# Side-chain preferences of a nanobody against SdhE

The target is SdhE from Gammaproteobacteria, an assembly factor that helps attach FAD to succinate dehydrogenase. The site comprises a helix near the N-terminus, a second helical stretch further along the chain, and the loop residues that follow them.

Target sequence: MVDDIELNRLSWHSRRGMLELDVLLVPFVKEAYPNLDAEDQARFRKLLACEDQDMFGWFMRREEPADPDLRRMVTIILDRVQPK

Starting nanobody (VHH) sequence: QVQLQESGGGLVQPGGSLRLSCAASGFNFDTGWMSWVRQAPGEGREWVSDIKLKSNRKFYADSVKGRFTIARDNVKNTLYLLMDSLKSDDTAVYYCARDDEDNVNYSLDGIDHWGQGTQVTVSS

Structure prediction before any mutation:
Amino acid sequence: MVDDIELNRLSWHSRRGMLELDVLLVPFVKEAYPNLDAEDQARFRKLLACEDQDMFGWFMRREEPADPDLRRMVTIILDRVQPK
Amino acid sequence: QVQLQESGGGLVQPGGSLRLSCAASGFNFDTGWMSWVRQAPGEGREWVSDIKLKSNRKFYADSVKGRFTIARDNVKNTLYLLMDSLKSDDTAVYYCARDDEDNVNYSLDGIDHWGQGTQVTVSS
Repeated sequence: MVDDIELNRLSWHSRRGMLELDVLLVPFVKEAYPNLDAEDQARFRKLLACEDQDMFGWFMRREEPADPDLRRMVTIILDRVQPK
Repeated sequence: QVQLQESGGGLVQPGGSLRLSCAASGFNFDTGWMSWVRQAPGEGREWVSDIKLKSNRKFYADSVKGRFTIARDNVKNTLYLLMDSLKSDDTAVYYCARDDEDNVNYSLDGIDHWGQGTQVTVSS
């Protein structure tokens, strides 16, 4: 169970100050992160440690992460916002 | 051996300012995360601020944003909390904390190292 302190810190760490990232990451922390299993929660925290320009390239589908954990998390985030 | 020692607490009037210091040793001051966490009497611990030491990226809880500033001095291996516009609700023991990993756990239970705390009292 994710406590309120953890969510608050995650929310602030997810606000990158770049619109393209914030529209994906901030709602994800609020709406999806608490329901992920422990392994995917760890993958998200690993993604937050990455540089903004790397994440931008991944979310805009210009590049793919070499790390399989990061690839999985980018896929989960993008799938959540895709039309059916 | 990681050691963290806080200082600079004291009694201050509402609206006042204090600077807390955390003397740090036993690790590379360019790595990991450091934090300030506070605990009022009879309350749980409350996260105040984080700094990622390598990137100098800083984060604040809503309750202190705009009033408190986290800072550091790599020459002195010292973390600071500059507190302005203090209110009675800021009365607490303030702890310096450190996570050795770059991928912080975000839970207070996951913090690797704690100082012993310094008392801040805001009263008229």

Numbering is sequential along each chain and follows no antibody scheme. All structures and changes in binding described here are computed, not measured.

The target's first helix presents Ile5, Glu6, Arg9, Leu10, Trp12 and His13, followed by Arg15 and Arg16 in a loop. The other stretch presents Arg45, Lys46, Leu48 and Ala49. Each design is made from, and compared with, the best one so far, called the reference. Initially this is the starting nanobody.

## CDR2 and CDR3 along the N-terminal helix

Design 1 changes binder Arg57 in CDR2 and Tyr106 in CDR3, both to Glu. Arg57 hydrogen bonds to the backbone of target Arg15 and lies near the like-charged Arg16. Tyr106 rests against target Glu6, Arg9, Leu10, His13 and Arg45, with a hydrogen bond to His13 and a backbone hydrogen bond to Arg9. Predicted affinity falls. The variant has no reliable pose, and neither edit can be blamed alone, but adding acids opposite a basic surface is evidently not enough.

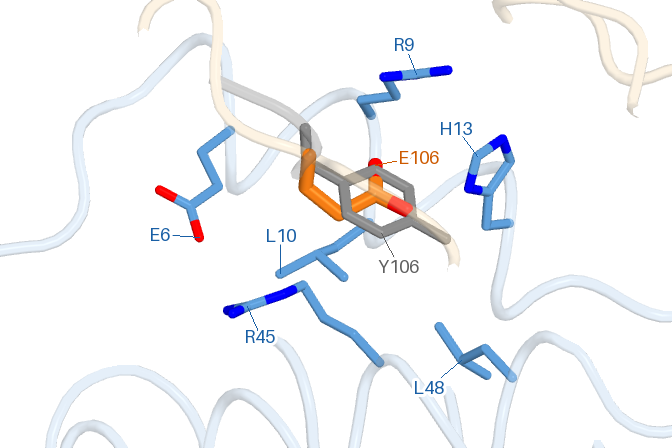
Binder Tyr106 to Glu, with the old side chain in gray, the new one in orange, and target residues including Arg9, Leu10, His13 and Arg45 in blue. Each close-up shows one of several predicted models, with close polar atoms joined by dashes; the description keeps to bonds found in a majority of the models.

Design 2 changes binder Phe59 to Tyr, at a CDR2 position that contacts target Trp12 and His13. Predicted binding is about the same, and the edit is not kept. Tyrosine retains both contacts, suggesting that its hydroxyl adds little. A new salt bridge between binder Arg57 and target Asp52 brings no evident benefit.

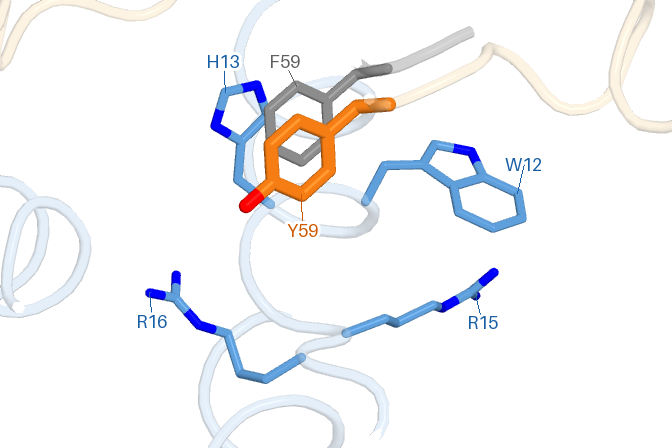
Binder Phe59 to Tyr beside target Trp12, His13, Arg15 and Arg16.

In design 3, the edit Tyr106 to Trp enlarges the binder ring lying between the target's first helix and Arg45. The design comes out level in the prediction, so the reference stands. Its contacts cannot be assigned with confidence, although another large aromatic could plausibly cover the same surface.

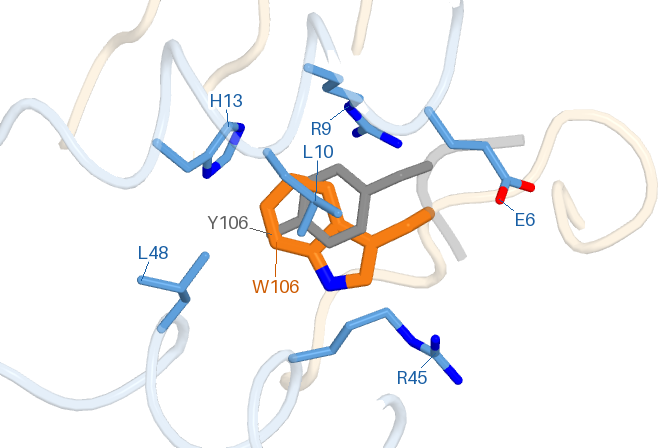
Binder Tyr106 to Trp among target Glu6, Arg9, Leu10, His13 and Arg45.

Design 4 changes binder Tyr106 to Arg, replacing the ring next to target Arg9, Leu10 and Arg45 with a flexible cation. This is predicted to impair binding. No dependable pose emerges, but lost ring packing and repulsion from the target's arginines are both possible causes.

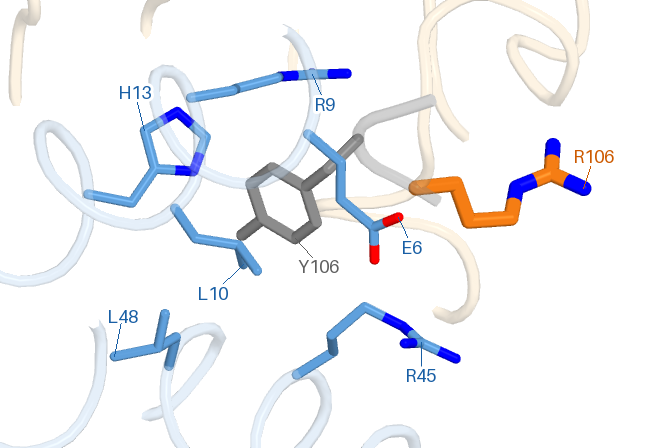
Binder Tyr106 to Arg with target Arg9, Leu10, His13 and Arg45.

Design 5 changes binder Arg57 to Gln, neutralizing the residue that bonds to the backbone of target Arg15 close to Arg16. Predicted affinity holds steady, and Arg57 stays. Glutamine makes no persistent target contact, so relief of charge repulsion may offset the lost hydrogen bond, or neither may matter much.

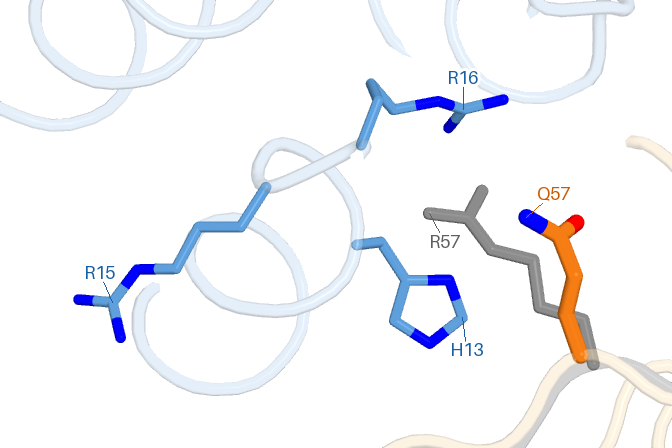
Binder Arg57 to Gln near target His13, Arg15 and Arg16.

Design 6 changes binder Tyr106 to Asn, putting a short amide where the ring spans target Leu10, His13 and their neighbours. It is predicted to bind more weakly, and its placement is uncertain. Because asparagine is neutral, the result suggests that losing the large ring is costly even without an added charge.

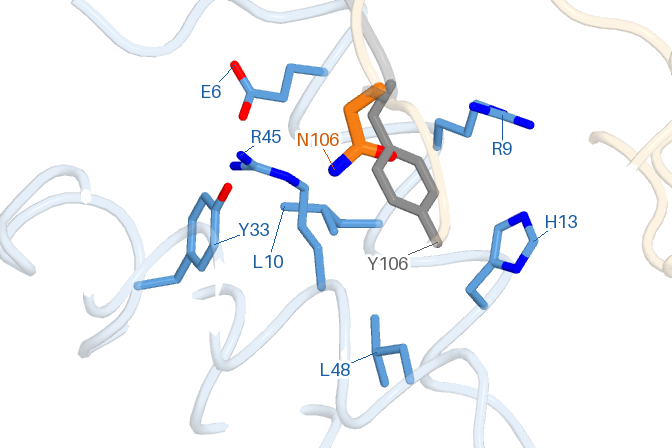
Binder Tyr106 to Asn with target Arg9, Leu10, His13, Tyr33 and Arg45.

Design 7 changes binder Asp50 to His in CDR2. The aspartate forms a salt bridge with target Arg9 and a hydrogen bond to His13. The edit is predicted to diminish binding. There is no trustworthy pose to inspect, but a bulkier, mostly neutral histidine is unlikely to replace a carboxylate as the partner of Arg9.

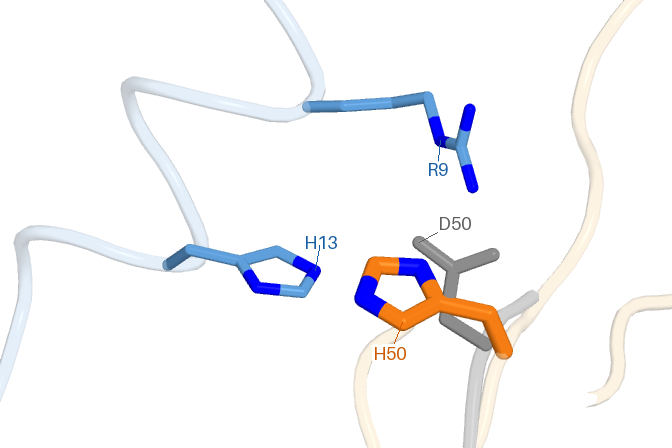
Binder Asp50 to His, laid onto the reference pose beside target Arg9 and His13.

## CDR3 and the helix around Arg45

Design 8 changes binder Val104 to Tyr in CDR3, where valine only grazes target Arg9, His13 and Arg45. Predicted affinity rises, and this design becomes the reference. Tyr104 lies against target Arg45, Lys46 and Ala49 and makes a backbone hydrogen bond to Arg45. Its ring probably helps by covering the alanine and the aliphatic stems of the basic side chains. This apparently outweighs the contacts lost between binder Asp62 and target Trp12, and between binder Tyr106 and target Glu6.

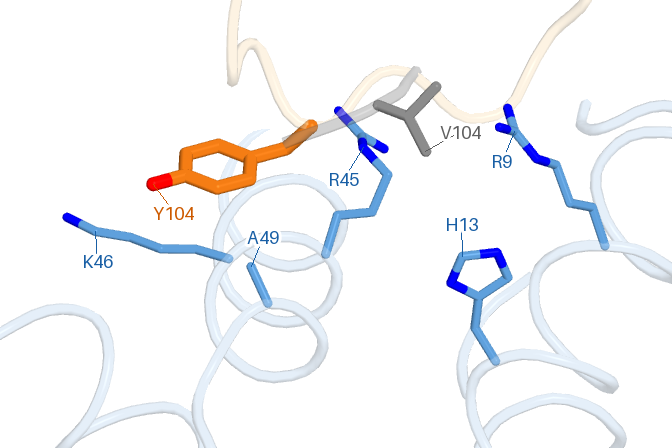
Binder Val104 to Tyr with target Arg9, His13, Arg45, Lys46 and Ala49.

## The surface around Arg9, Trp12 and His13

Design 9 combines the binder edits Phe59 to Val and Asp99 to Thr. In the reference, Phe59 contacts target His13, while Asp99 in CDR3 has no lasting target contact. The pair is predicted to improve binding, and both edits are carried forward. Val59 touches target Trp12 as well as His13, whereas Thr99 still has no steady partner on the target. Binder Arg57 gains a hydrogen bond to His13 and binder Asp62 returns to Trp12, while binder Lys52 loses a bond to the backbone of target Ala49. A better fit at position 59 or the removal of charge at 99 could be responsible, and their effects cannot be separated.

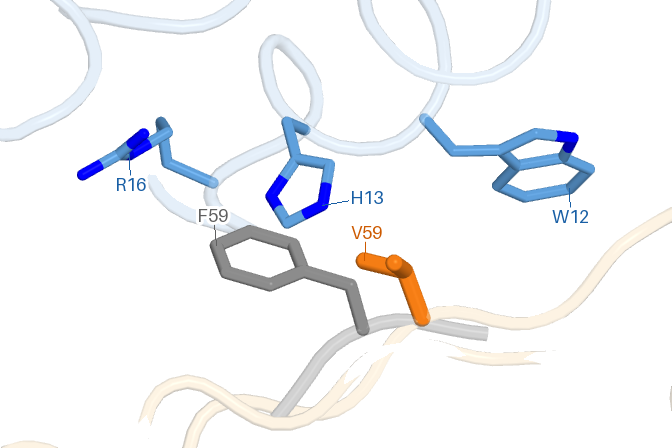
Binder Phe59 to Val beside target Trp12, His13 and Arg16.

Design 10 changes binder Arg57 to Lys and Tyr104 to Val. Arg57 now hydrogen bonds to target His13 near Arg16, and Tyr104 covers target Arg45, Lys46 and Ala49. The design comes out far behind in the prediction. Lys57 bonds to the backbones of target His13 and Arg15, still near Arg16. Val104 keeps the interactions with Arg45 but reaches neither Lys46 nor Ala49. Design 8 points to the missing ring as a likely cause, though the lysine may contribute.

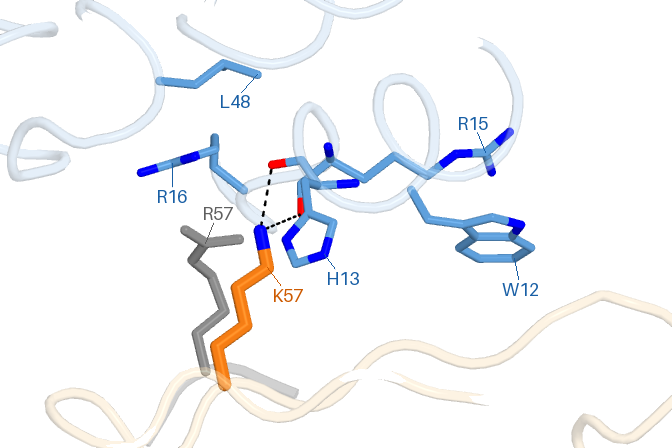
Binder Arg57 to Lys with target Trp12, His13, Arg15 and Arg16.

In design 11, Asp50 to Glu lengthens the binder acid that engages target Arg9 and His13. Predicted binding is essentially unchanged, and Asp50 is retained. Glutamate preserves the salt bridge and the hydrogen bond, while nearby contacts shift, with binder Asp62 leaving target Trp12 to pair with Arg15. Together with the histidine variant, this suggests that the charge matters more than the exact length.

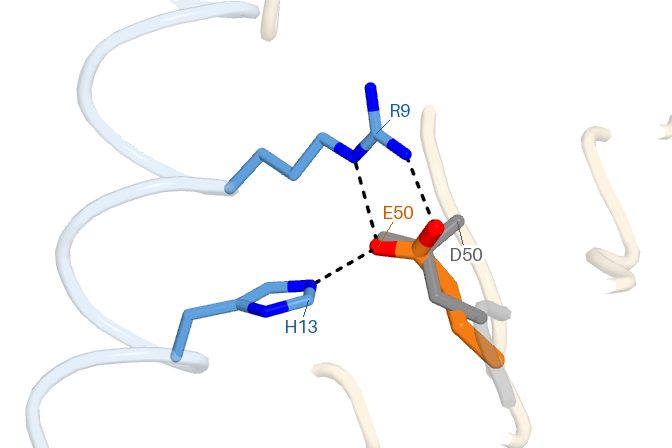
Binder Asp50 to Glu opposite target Arg9 and His13.

Design 12 changes binder Trp33 to Ile in CDR1, where the indole makes only glancing contact with target Arg9 and His13. The prediction is about even, leaving the reference in place. Ile33 has no stable target contact, but binder Lys52 now meets target His13 and the Leu48 backbone, close to Arg16, as binder Arg57 loses its bond to His13. The rearrangement may compensate for the absent ring.

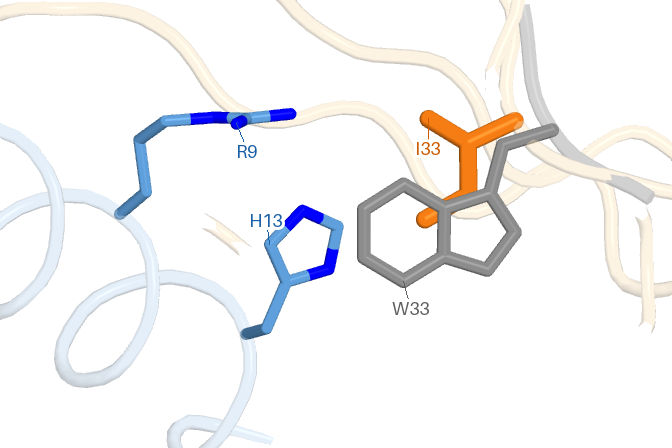
Binder Trp33 to Ile near target Arg9 and His13.

Design 13 changes binder Asp50 to Asn and Tyr106 to Glu. Both original residues engage target Arg9 and His13, and the tyrosine also covers Leu10 and Arg45. Predicted affinity falls sharply, and the complex cannot be modelled with confidence. Losing the salt bridge and the aromatic packing together is a reasonable explanation, but the share of each is unknown.

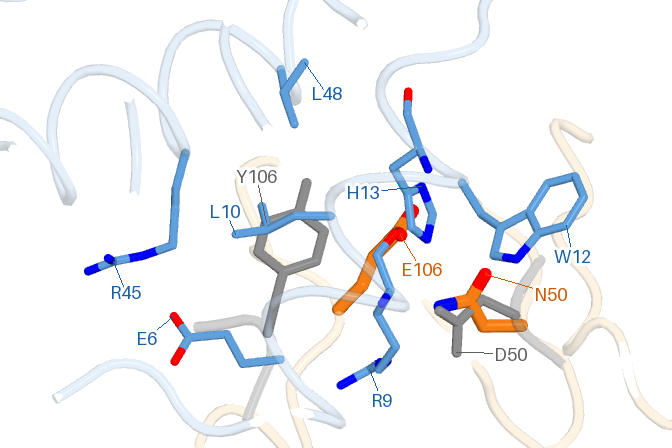
Binder Tyr106 to Glu and Asp50 to Asn, laid onto the reference pose with target Arg9, Leu10, His13 and Arg45.

## Loop positions facing Ala49, His13 and Glu6

Design 14 changes binder Lys52 to Gln in CDR2, where lysine just brushes target Ala49. The edit is predicted to boost binding greatly and gives the new reference. Gln52 hydrogen bonds to the Ala49 backbone. Binder Arg57 trades its bond to target His13 for one to the Leu48 backbone and settles against Arg16. At target Trp12, binder Ala61 takes over from Asp62 and Lys65. A neutral amide probably suits this position because it can bond to the backbone without bringing positive charge toward a basic surface.

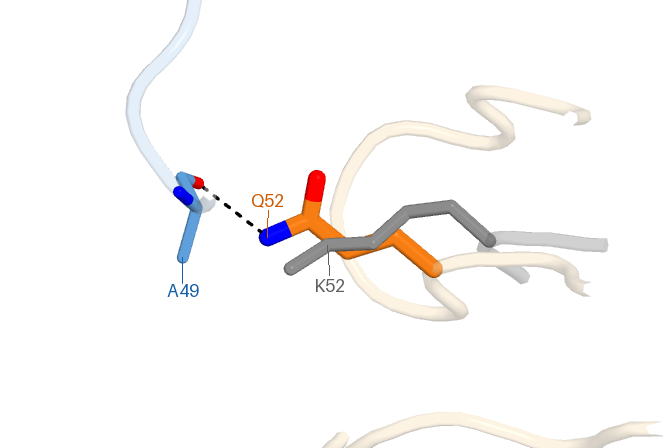
Binder Lys52 to Gln next to target Ala49.

Design 15 changes binder Trp33 to Tyr, at a position that now rests on target His13. It is predicted to bind more weakly, so Trp33 stays. Tyrosine still contacts His13, but binder Ala61 leaves target Trp12 and binder Asp62 loses its salt bridge to Arg15, while binder Arg57, Asp62 and Lys65 resume earlier contacts. The effect may therefore be indirect. Side-chain size alone does not explain it, since isoleucine is tolerated in the previous reference.

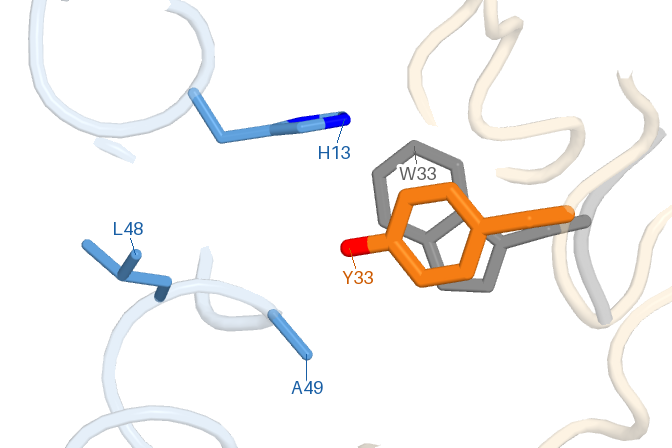
Binder Trp33 to Tyr with target His13, Leu48 and Ala49.

Design 16 changes binder Ser107 to Asn in CDR3, where serine scarcely reaches target Glu6. Predicted affinity stays about level, and the edit is not adopted. Asparagine is equally peripheral, which probably explains the result. The adjacent binder Tyr106 gains a hydrogen bond to target His13 and loses its backbone bond to Arg9.

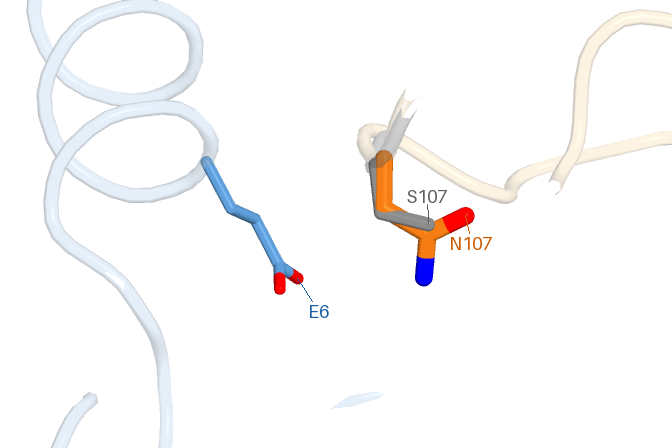
Binder Ser107 to Asn near target Glu6.

## The interface as a whole

The best design overall is design 14, which carries Lys52 to Gln, Phe59 to Val, Asp99 to Thr and Val104 to Tyr. It is predicted to bind far more tightly than the starting nanobody, and its interface is modelled with confidence.

Final sequence: QVQLQESGGGLVQPGGSLRLSCAASGFNFDTGWMSWVRQAPGEGREWVSDIQLKSNRKVYADSVKGRFTIARDNVKNTLYLLMDSLKSDDTAVYYCARTDEDNYNYSLDGIDHWGQGTQVTVSS

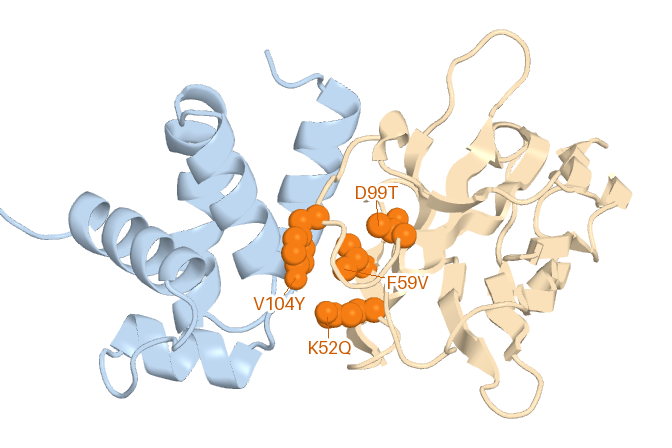
The final complex, with the target in pale blue, the binder in pale orange and the side chains that differ from the start as orange spheres.

The predictions favor an acid at binder position 50, either Asp or Glu, to pair with target Arg9 and His13. They also favor large aromatics in CDR3: Tyr at 106 across the first helix, with Trp a less certain alternative, and Tyr at 104 against target Arg45, Lys46 and Ala49. At binder position 52, they prefer neutral Gln bonded to the target backbone. Val59 and Thr99 are supported only as a pair. Around this core, binder Trp33, Trp47 and Leu108 contact target His13, Arg9 and Ile5, respectively, and binder Ala61 and Asp62 meet target Trp12 and Arg15. Of these supporting positions, only 33 is varied.

Binder positions 57 and 107 each accept a neutral amide with little predicted effect. The predictions argue against a charged or small polar residue at 106, loss of the acid at 50, Val at 104, Lys at 52 and, in the final design, Tyr at 33.